# Nanobody mutations against a HIT domain-containing protein

The target is a HIT domain-containing protein from the Terrabacteria group. Its binding site combines the N-terminal segment, proline-containing loops and neighboring helices.

Target sequence: MFSSQPFDMDAYEKRSKGPCFICEMLAGNPDYHHHLIYEDQTTVAFLNTYPTVYGYVLVAPREHREQATGDFTLEDYLVLQRLIYQISEALRQVLPTERVYILTLGSQQANRHVHWHIVPLPPGVPYEQQQTAVLDISRGMLSIADEEMAVLAQTIRQAMDPHAAPHSGGMLG

Starting nanobody: QLQLVESGGGLVQAGGSMRLSCAASRNVEDDFVGWHRQAPGKQRELVAKILGLLIVYADSVKGRFTISRDNTKNTVYLQMNSLKVEDTAVYYCAAQDPLTLEYYWGQGTQVTVSS

All structures and outcomes are computed rather than measured, with changes in binding reflecting how a model judges each variant's interface. Numbering is sequential along each chain. Each design mutates the baseline, the best nanobody so far.

## Design 1: valine in place of Phe32, isoleucine in place of Gln96

The binder's Phe32 rests against target Phe2 and Tyr54, while its Gln96 touches Phe2 and hydrogen-bonds to that residue's backbone. Together, the mutations are predicted to be neutral, so the baseline stays. Both new residues keep the packing, and added contacts elsewhere may offset the lost hydrogen bond.

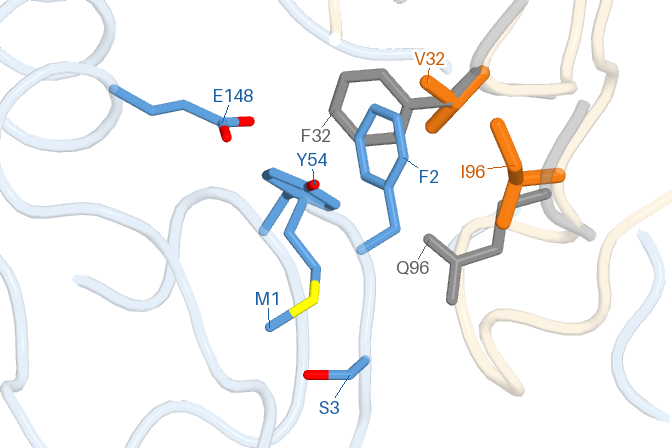
Valine in place of Phe32 and isoleucine in place of Gln96 near target Phe2 and Tyr54, with old side chains gray, new ones orange and target residues blue. The close-ups each come from a single predicted structure, whose polar contacts are dashed; the text follows the consensus of the predictions, so the two can differ.

## Design 2: glutamine in place of Leu51

Leu51, in the binder's CDR2, lies against target Leu95 and Pro96. Glutamine is predicted to be strongly deleterious, and the binder can no longer be placed reliably. A polar amide probably suits this nonpolar patch poorly.

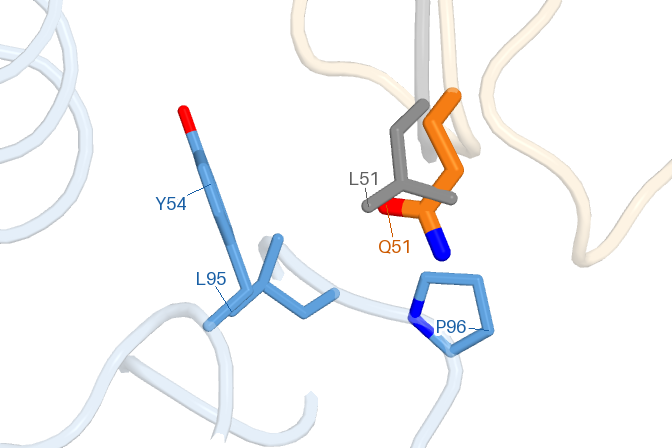
Glutamine in place of Leu51, overlaid on the baseline pose near target Leu95 and Pro96.

## Design 3: valine in place of Leu54

Binder Leu54 touches target Tyr54, Val151 and Leu152. With valine, the design is predicted to bind better and becomes the baseline. The shorter side chain meets target Thr155 instead, and binder Leu51 now reaches target Tyr54, perhaps reflecting a better fit for CDR2 in this background.

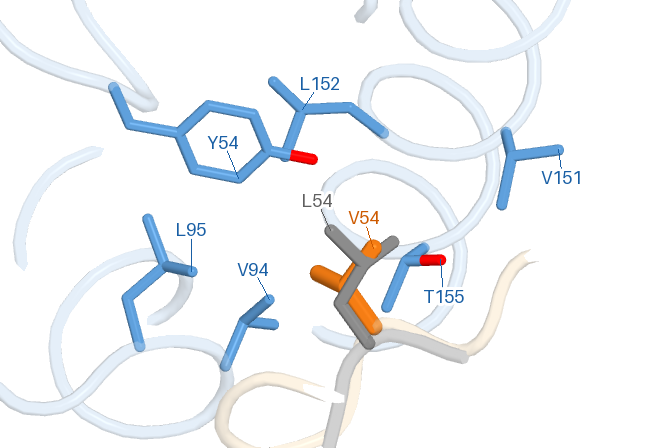
Valine in place of Leu54 near target Tyr54, Val151, Leu152 and Thr155.

## Design 4: leucine in place of Phe32, proline in place of Gly52

Binder Phe32 contacts target Phe2 and Tyr54, whereas binder Gly52 only grazes target Val94 and Pro96. The pair is computed to be highly unfavorable, leaving no dependable model of the complex. Proline may distort CDR2, or leucine may fit badly; the effects cannot be separated.

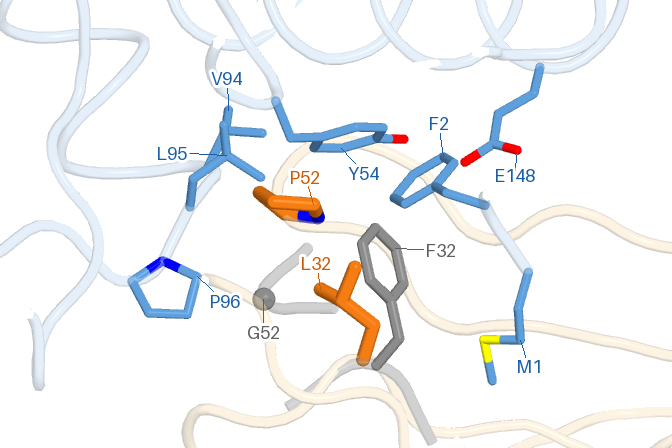
Leucine in place of Phe32 and proline in place of Gly52, overlaid on the baseline pose near target Phe2, Tyr54 and Val94.

## Design 5: tyrosine in place of Gln96, phenylalanine in place of Tyr103

In the binder's CDR3, Gln96 hydrogen-bonds to the backbone of target Phe2, and Tyr103 leans on target Met1. This combination is predicted to be harmful. Both new rings keep the packing, but the hydrogen bond disappears, which may contribute to the decline.

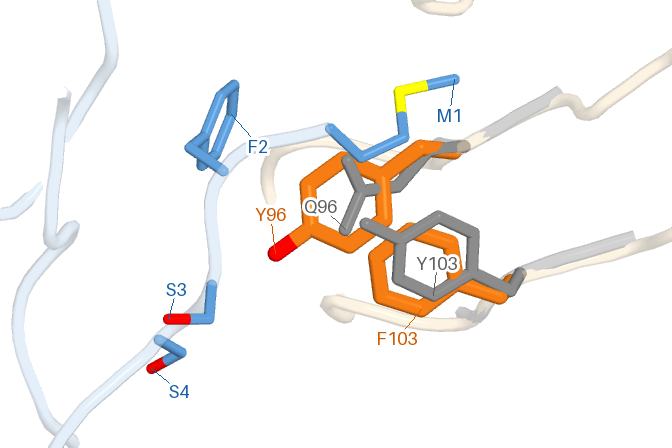
Tyrosine in place of Gln96 and phenylalanine in place of Tyr103 beside target Met1 and Phe2.

## Design 6: tryptophan in place of Leu51

Binder Leu51 now sits against target Tyr54, Leu95 and Pro96. The design is predicted to bind far worse. Tryptophan keeps these partners and adds target Pro122, but binder Leu53 loses target Gln93 and binder Leu101 loses target Phe2. Despite gains elsewhere, including a salt bridge, the bulky ring probably disturbs the overall fit.

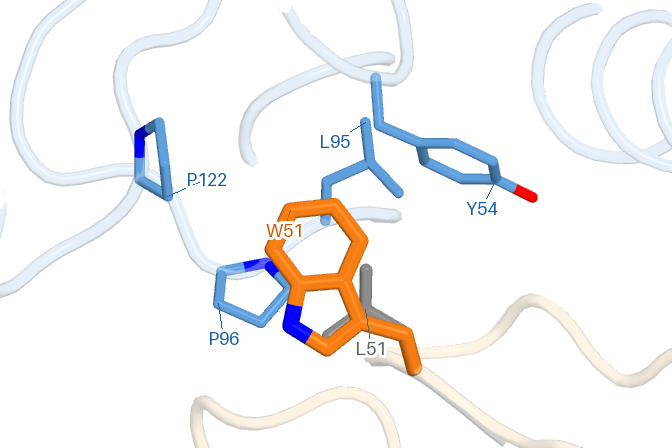
Tryptophan in place of Leu51 among target Tyr54, Leu95, Pro96 and Pro122.

## Design 7: leucine in place of Asp30, isoleucine in place of Leu101

Binder Asp30 meets target Pro96 and Pro123, and binder Leu101 spans target Phe2, Ser3, Ser4 and Leu142. The mutations are jointly predicted to be deleterious. Leu30 keeps both prolines, but Ile101 loses Leu142 and binder Leu51 leaves target Tyr54. Reduced packing is a plausible cause.

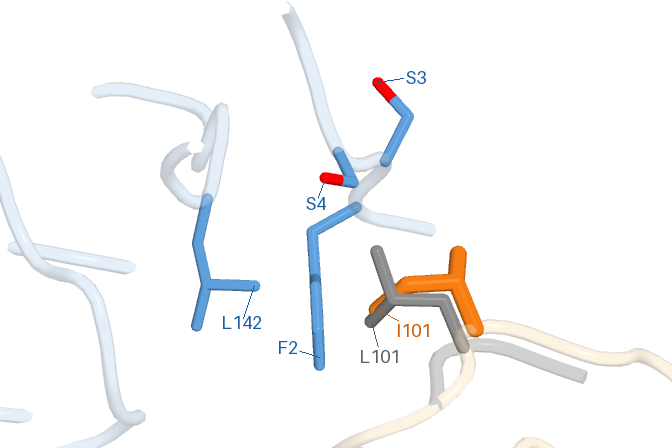
Isoleucine in place of Leu101 near target Phe2, Ser4 and Leu142.

## Design 8: asparagine in place of Asp30

This mutation removes the charge from the CDR1 residue beside target Pro96 and Pro123. It is predicted to be harmless, and the baseline stands. Asparagine touches the same prolines, suggesting that the charge matters little.

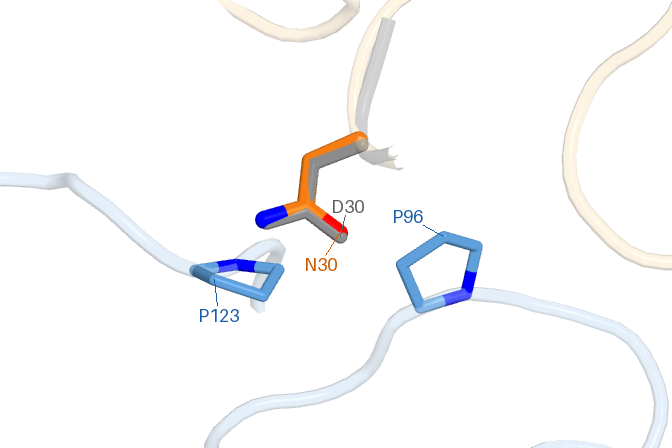
Asparagine in place of Asp30 beside target Pro96 and Pro123.

## Design 9: tryptophan in place of Leu99

Leu99, in CDR3, contacts target Val125 and Ala133. Tryptophan is predicted to be beneficial and is carried forward. It lies against target Pro122, Val125 and Arg139 and hydrogen-bonds to target Gln129. The broad ring probably covers this surface more fully than leucine can.

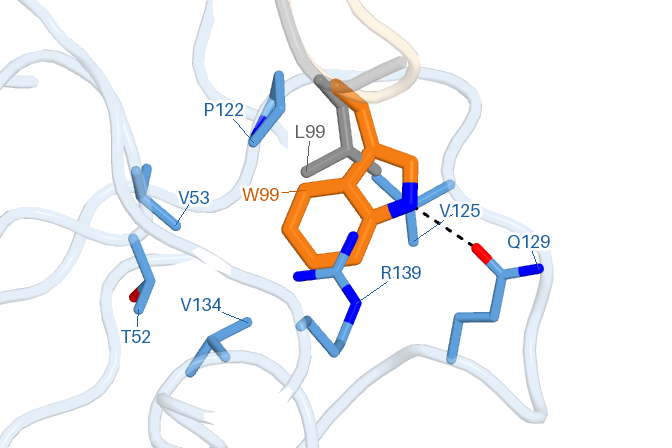
Tryptophan in place of Leu99 near target Pro122, Val125, Gln129 and Arg139.

## Design 10: leucine in place of Val54, glutamate in place of Tyr103

Binder Val54 touches target Thr155. Binder Tyr103 rests on target Met1 and, in this baseline, hydrogen-bonds to the backbone of target Phe2. The pair is computed to be favorable, and both mutations enter the baseline.

The restored leucine regains target Tyr54, Val151 and Leu152. Glutamate stays against Met1 without the hydrogen bond, while binder Trp105 gains Met1 and binder Gln96 gains packing against Phe2. Since valine was preferred in design 3, repacking around the target's N-terminus may explain the gain, but neither mutation is isolated here.

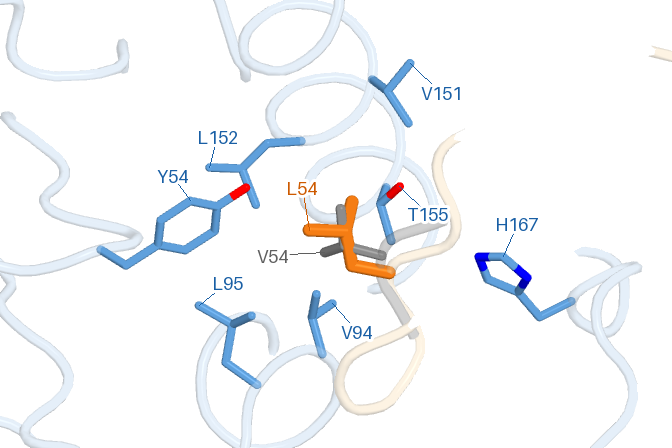
Leucine in place of Val54 near target Tyr54, Val151, Leu152 and Thr155.

## Design 11: histidine in place of Glu103

Binder Glu103 sits against target Met1. The mutation is predicted to be neutral and is not kept. Histidine makes the same contact, so a negative charge seems unnecessary.

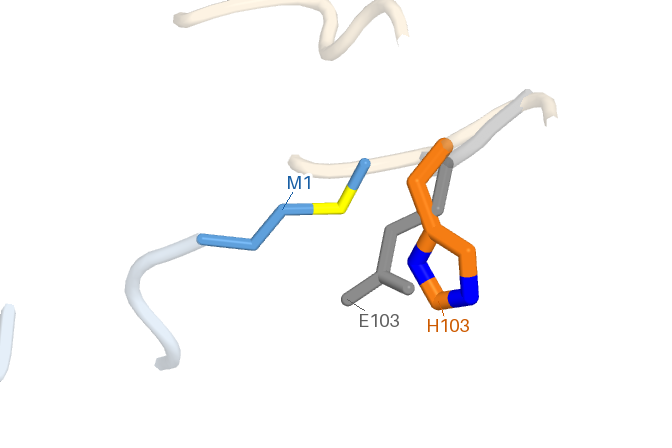
Histidine in place of Glu103 beside target Met1.

## Design 12: tyrosine in place of Pro98, glutamine in place of Leu101

Binder Pro98 only brushes target Phe2 and Pro122, while binder Leu101 covers target Phe2 through Ser4 and Leu142. This design is predicted to bind worse. Tyrosine reaches target Tyr54 and nearby prolines, and glutamine hydrogen-bonds to Ser4. However, the Leu142 contact vanishes, as does the bond from binder Trp99 to target Gln129. Losing proline's rigidity or leucine's nonpolar surface may outweigh the additions.

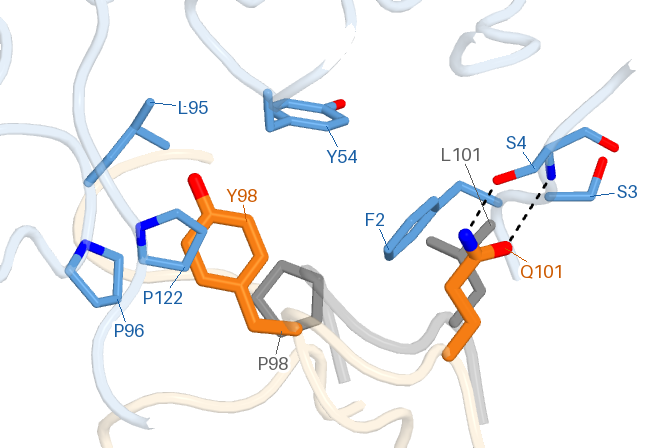
Tyrosine in place of Pro98 and glutamine in place of Leu101 near target Phe2, Ser4, Tyr54 and Pro122.

## Design 13: phenylalanine in place of Trp99

Binder Trp99 now covers target Pro122, Val125, Ala133 and Arg139, hydrogen-bonding to Gln129 through its ring and to Arg139 through its backbone. Phenylalanine is predicted to be harmless, though the baseline retains tryptophan. Only the Gln129 bond is lost, which suggests that aromatic packing matters more.

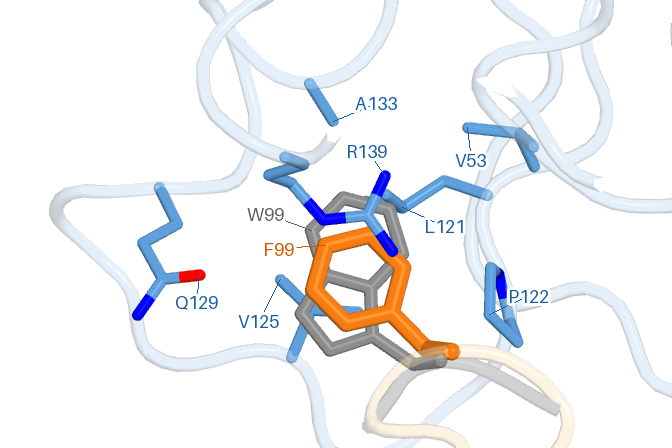
Phenylalanine in place of Trp99 near target Pro122, Val125, Gln129 and Arg139.

## Design 14: isoleucine in place of Leu101

Binder Leu101 contacts target Phe2, Ser3, Ser4 and Leu142. On its own, isoleucine is predicted to be neutral, and leucine stays. The new side chain keeps only Phe2 and Ser4, apparently enough. Design 7's decline may therefore involve its other mutation or its different baseline.

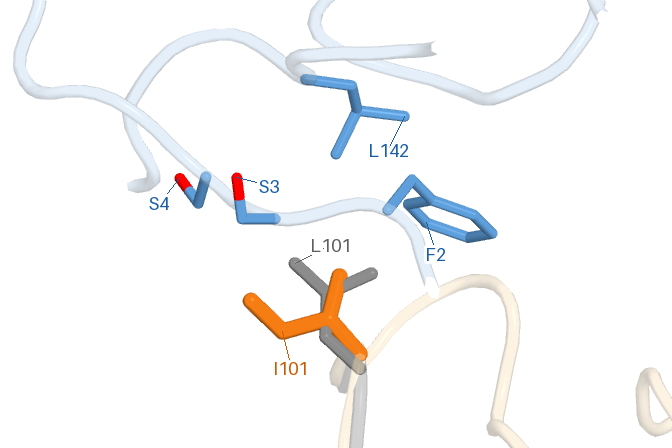
Isoleucine in place of Leu101 alongside target Phe2, Ser3, Ser4 and Leu142.

## Design 15: glutamine in place of Trp99

A flexible amide replaces the ring lying across target Pro122, Val125, Ala133 and Arg139. The mutation is predicted to be very harmful. Glutamine retains only Pro122 and Val125, and the hydrogen bonds disappear. Given that phenylalanine is tolerated, the likely cause is the loss of a broad nonpolar surface.

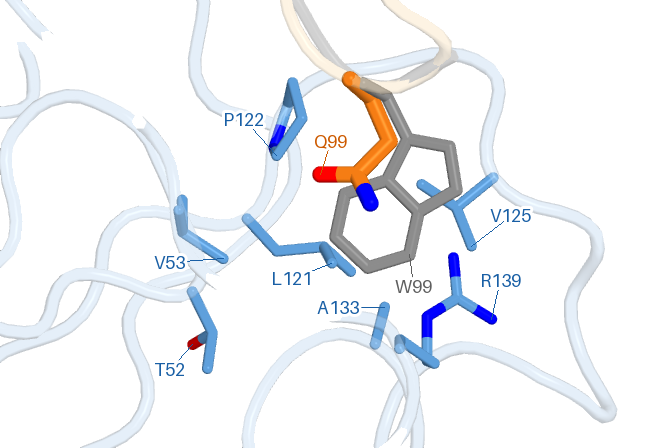
Glutamine in place of Trp99 near target Pro122, Val125, Ala133 and Arg139.

## Design 16: glutamate in place of Leu53, arginine in place of Gln96

Binder Leu53 touches target Gln93 and Val94, sharing a backbone hydrogen bond with the latter. Binder Gln96 contacts target Met1 and Phe2 and bonds to Phe2's backbone. The combination is computed to be unfavorable. Both hydrogen bonds survive, but glutamate loses Gln93 and arginine loses packing against Phe2. Either charged side chain may fit poorly.

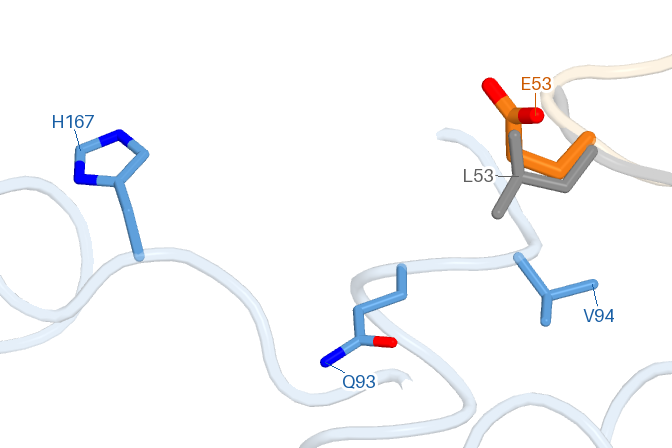
Glutamate in place of Leu53 near target Gln93, Val94 and His167.

## Design 17: isoleucine in place of Gln96

Binder Gln96, which engages target Met1 and Phe2, now changes alone. Isoleucine is predicted to be deleterious. It keeps Met1 but loses both the packing and the hydrogen bond with Phe2. In the neutral design 1, isoleucine still touched Phe2, so losing that partner entirely may be what matters.

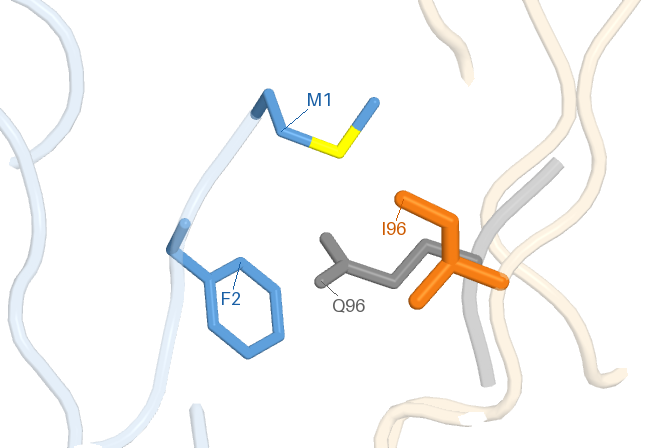
Isoleucine in place of Gln96 beside target Met1 and Phe2.

## The final design

Design 10 is the best overall and is predicted to bind far better than the start. Because binder position 54 returns to leucine, the net mutations are tryptophan in place of Leu99 and glutamate in place of Tyr103.

Final sequence: QLQLVESGGGLVQAGGSMRLSCAASRNVEDDFVGWHRQAPGKQRELVAKILGLLIVYADSVKGRFTISRDNTKNTVYLQMNSLKVEDTAVYYCAAQDPWTLEEYWGQGTQVTVSS

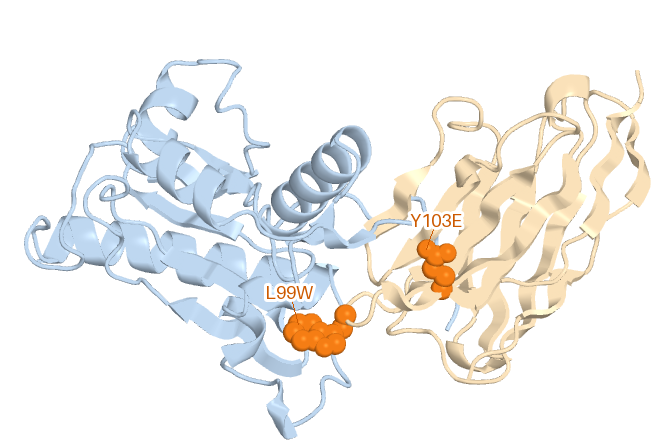
The final complex, with the target pale blue, the binder pale orange and side chains that differ from the start as orange spheres.

## What this target wants from a binder

In CDR3, the predictions favor an aromatic residue at 99, either tryptophan or phenylalanine, against target Pro122, Val125, Ala133 and Arg139. Along the target's N-terminus, they favor glutamine at binder position 96 and leucine or isoleucine at 101, while 103 accepts glutamate or histidine.

In CDR2, they favor leucine at 51 against target Leu95 and Pro96, and an aliphatic residue at 54. The best design also retains its own Phe32, Gly52, Leu53 and Pro98, though none is tested alone. Binder position 30 tolerates aspartate or asparagine.

The clearest things to avoid, by these predictions, are glutamine or tryptophan at binder position 51, glutamine at 99, and leucine at 32 combined with proline at 52. Matching each patch in size and polarity appears to count for more than simply adding contacts.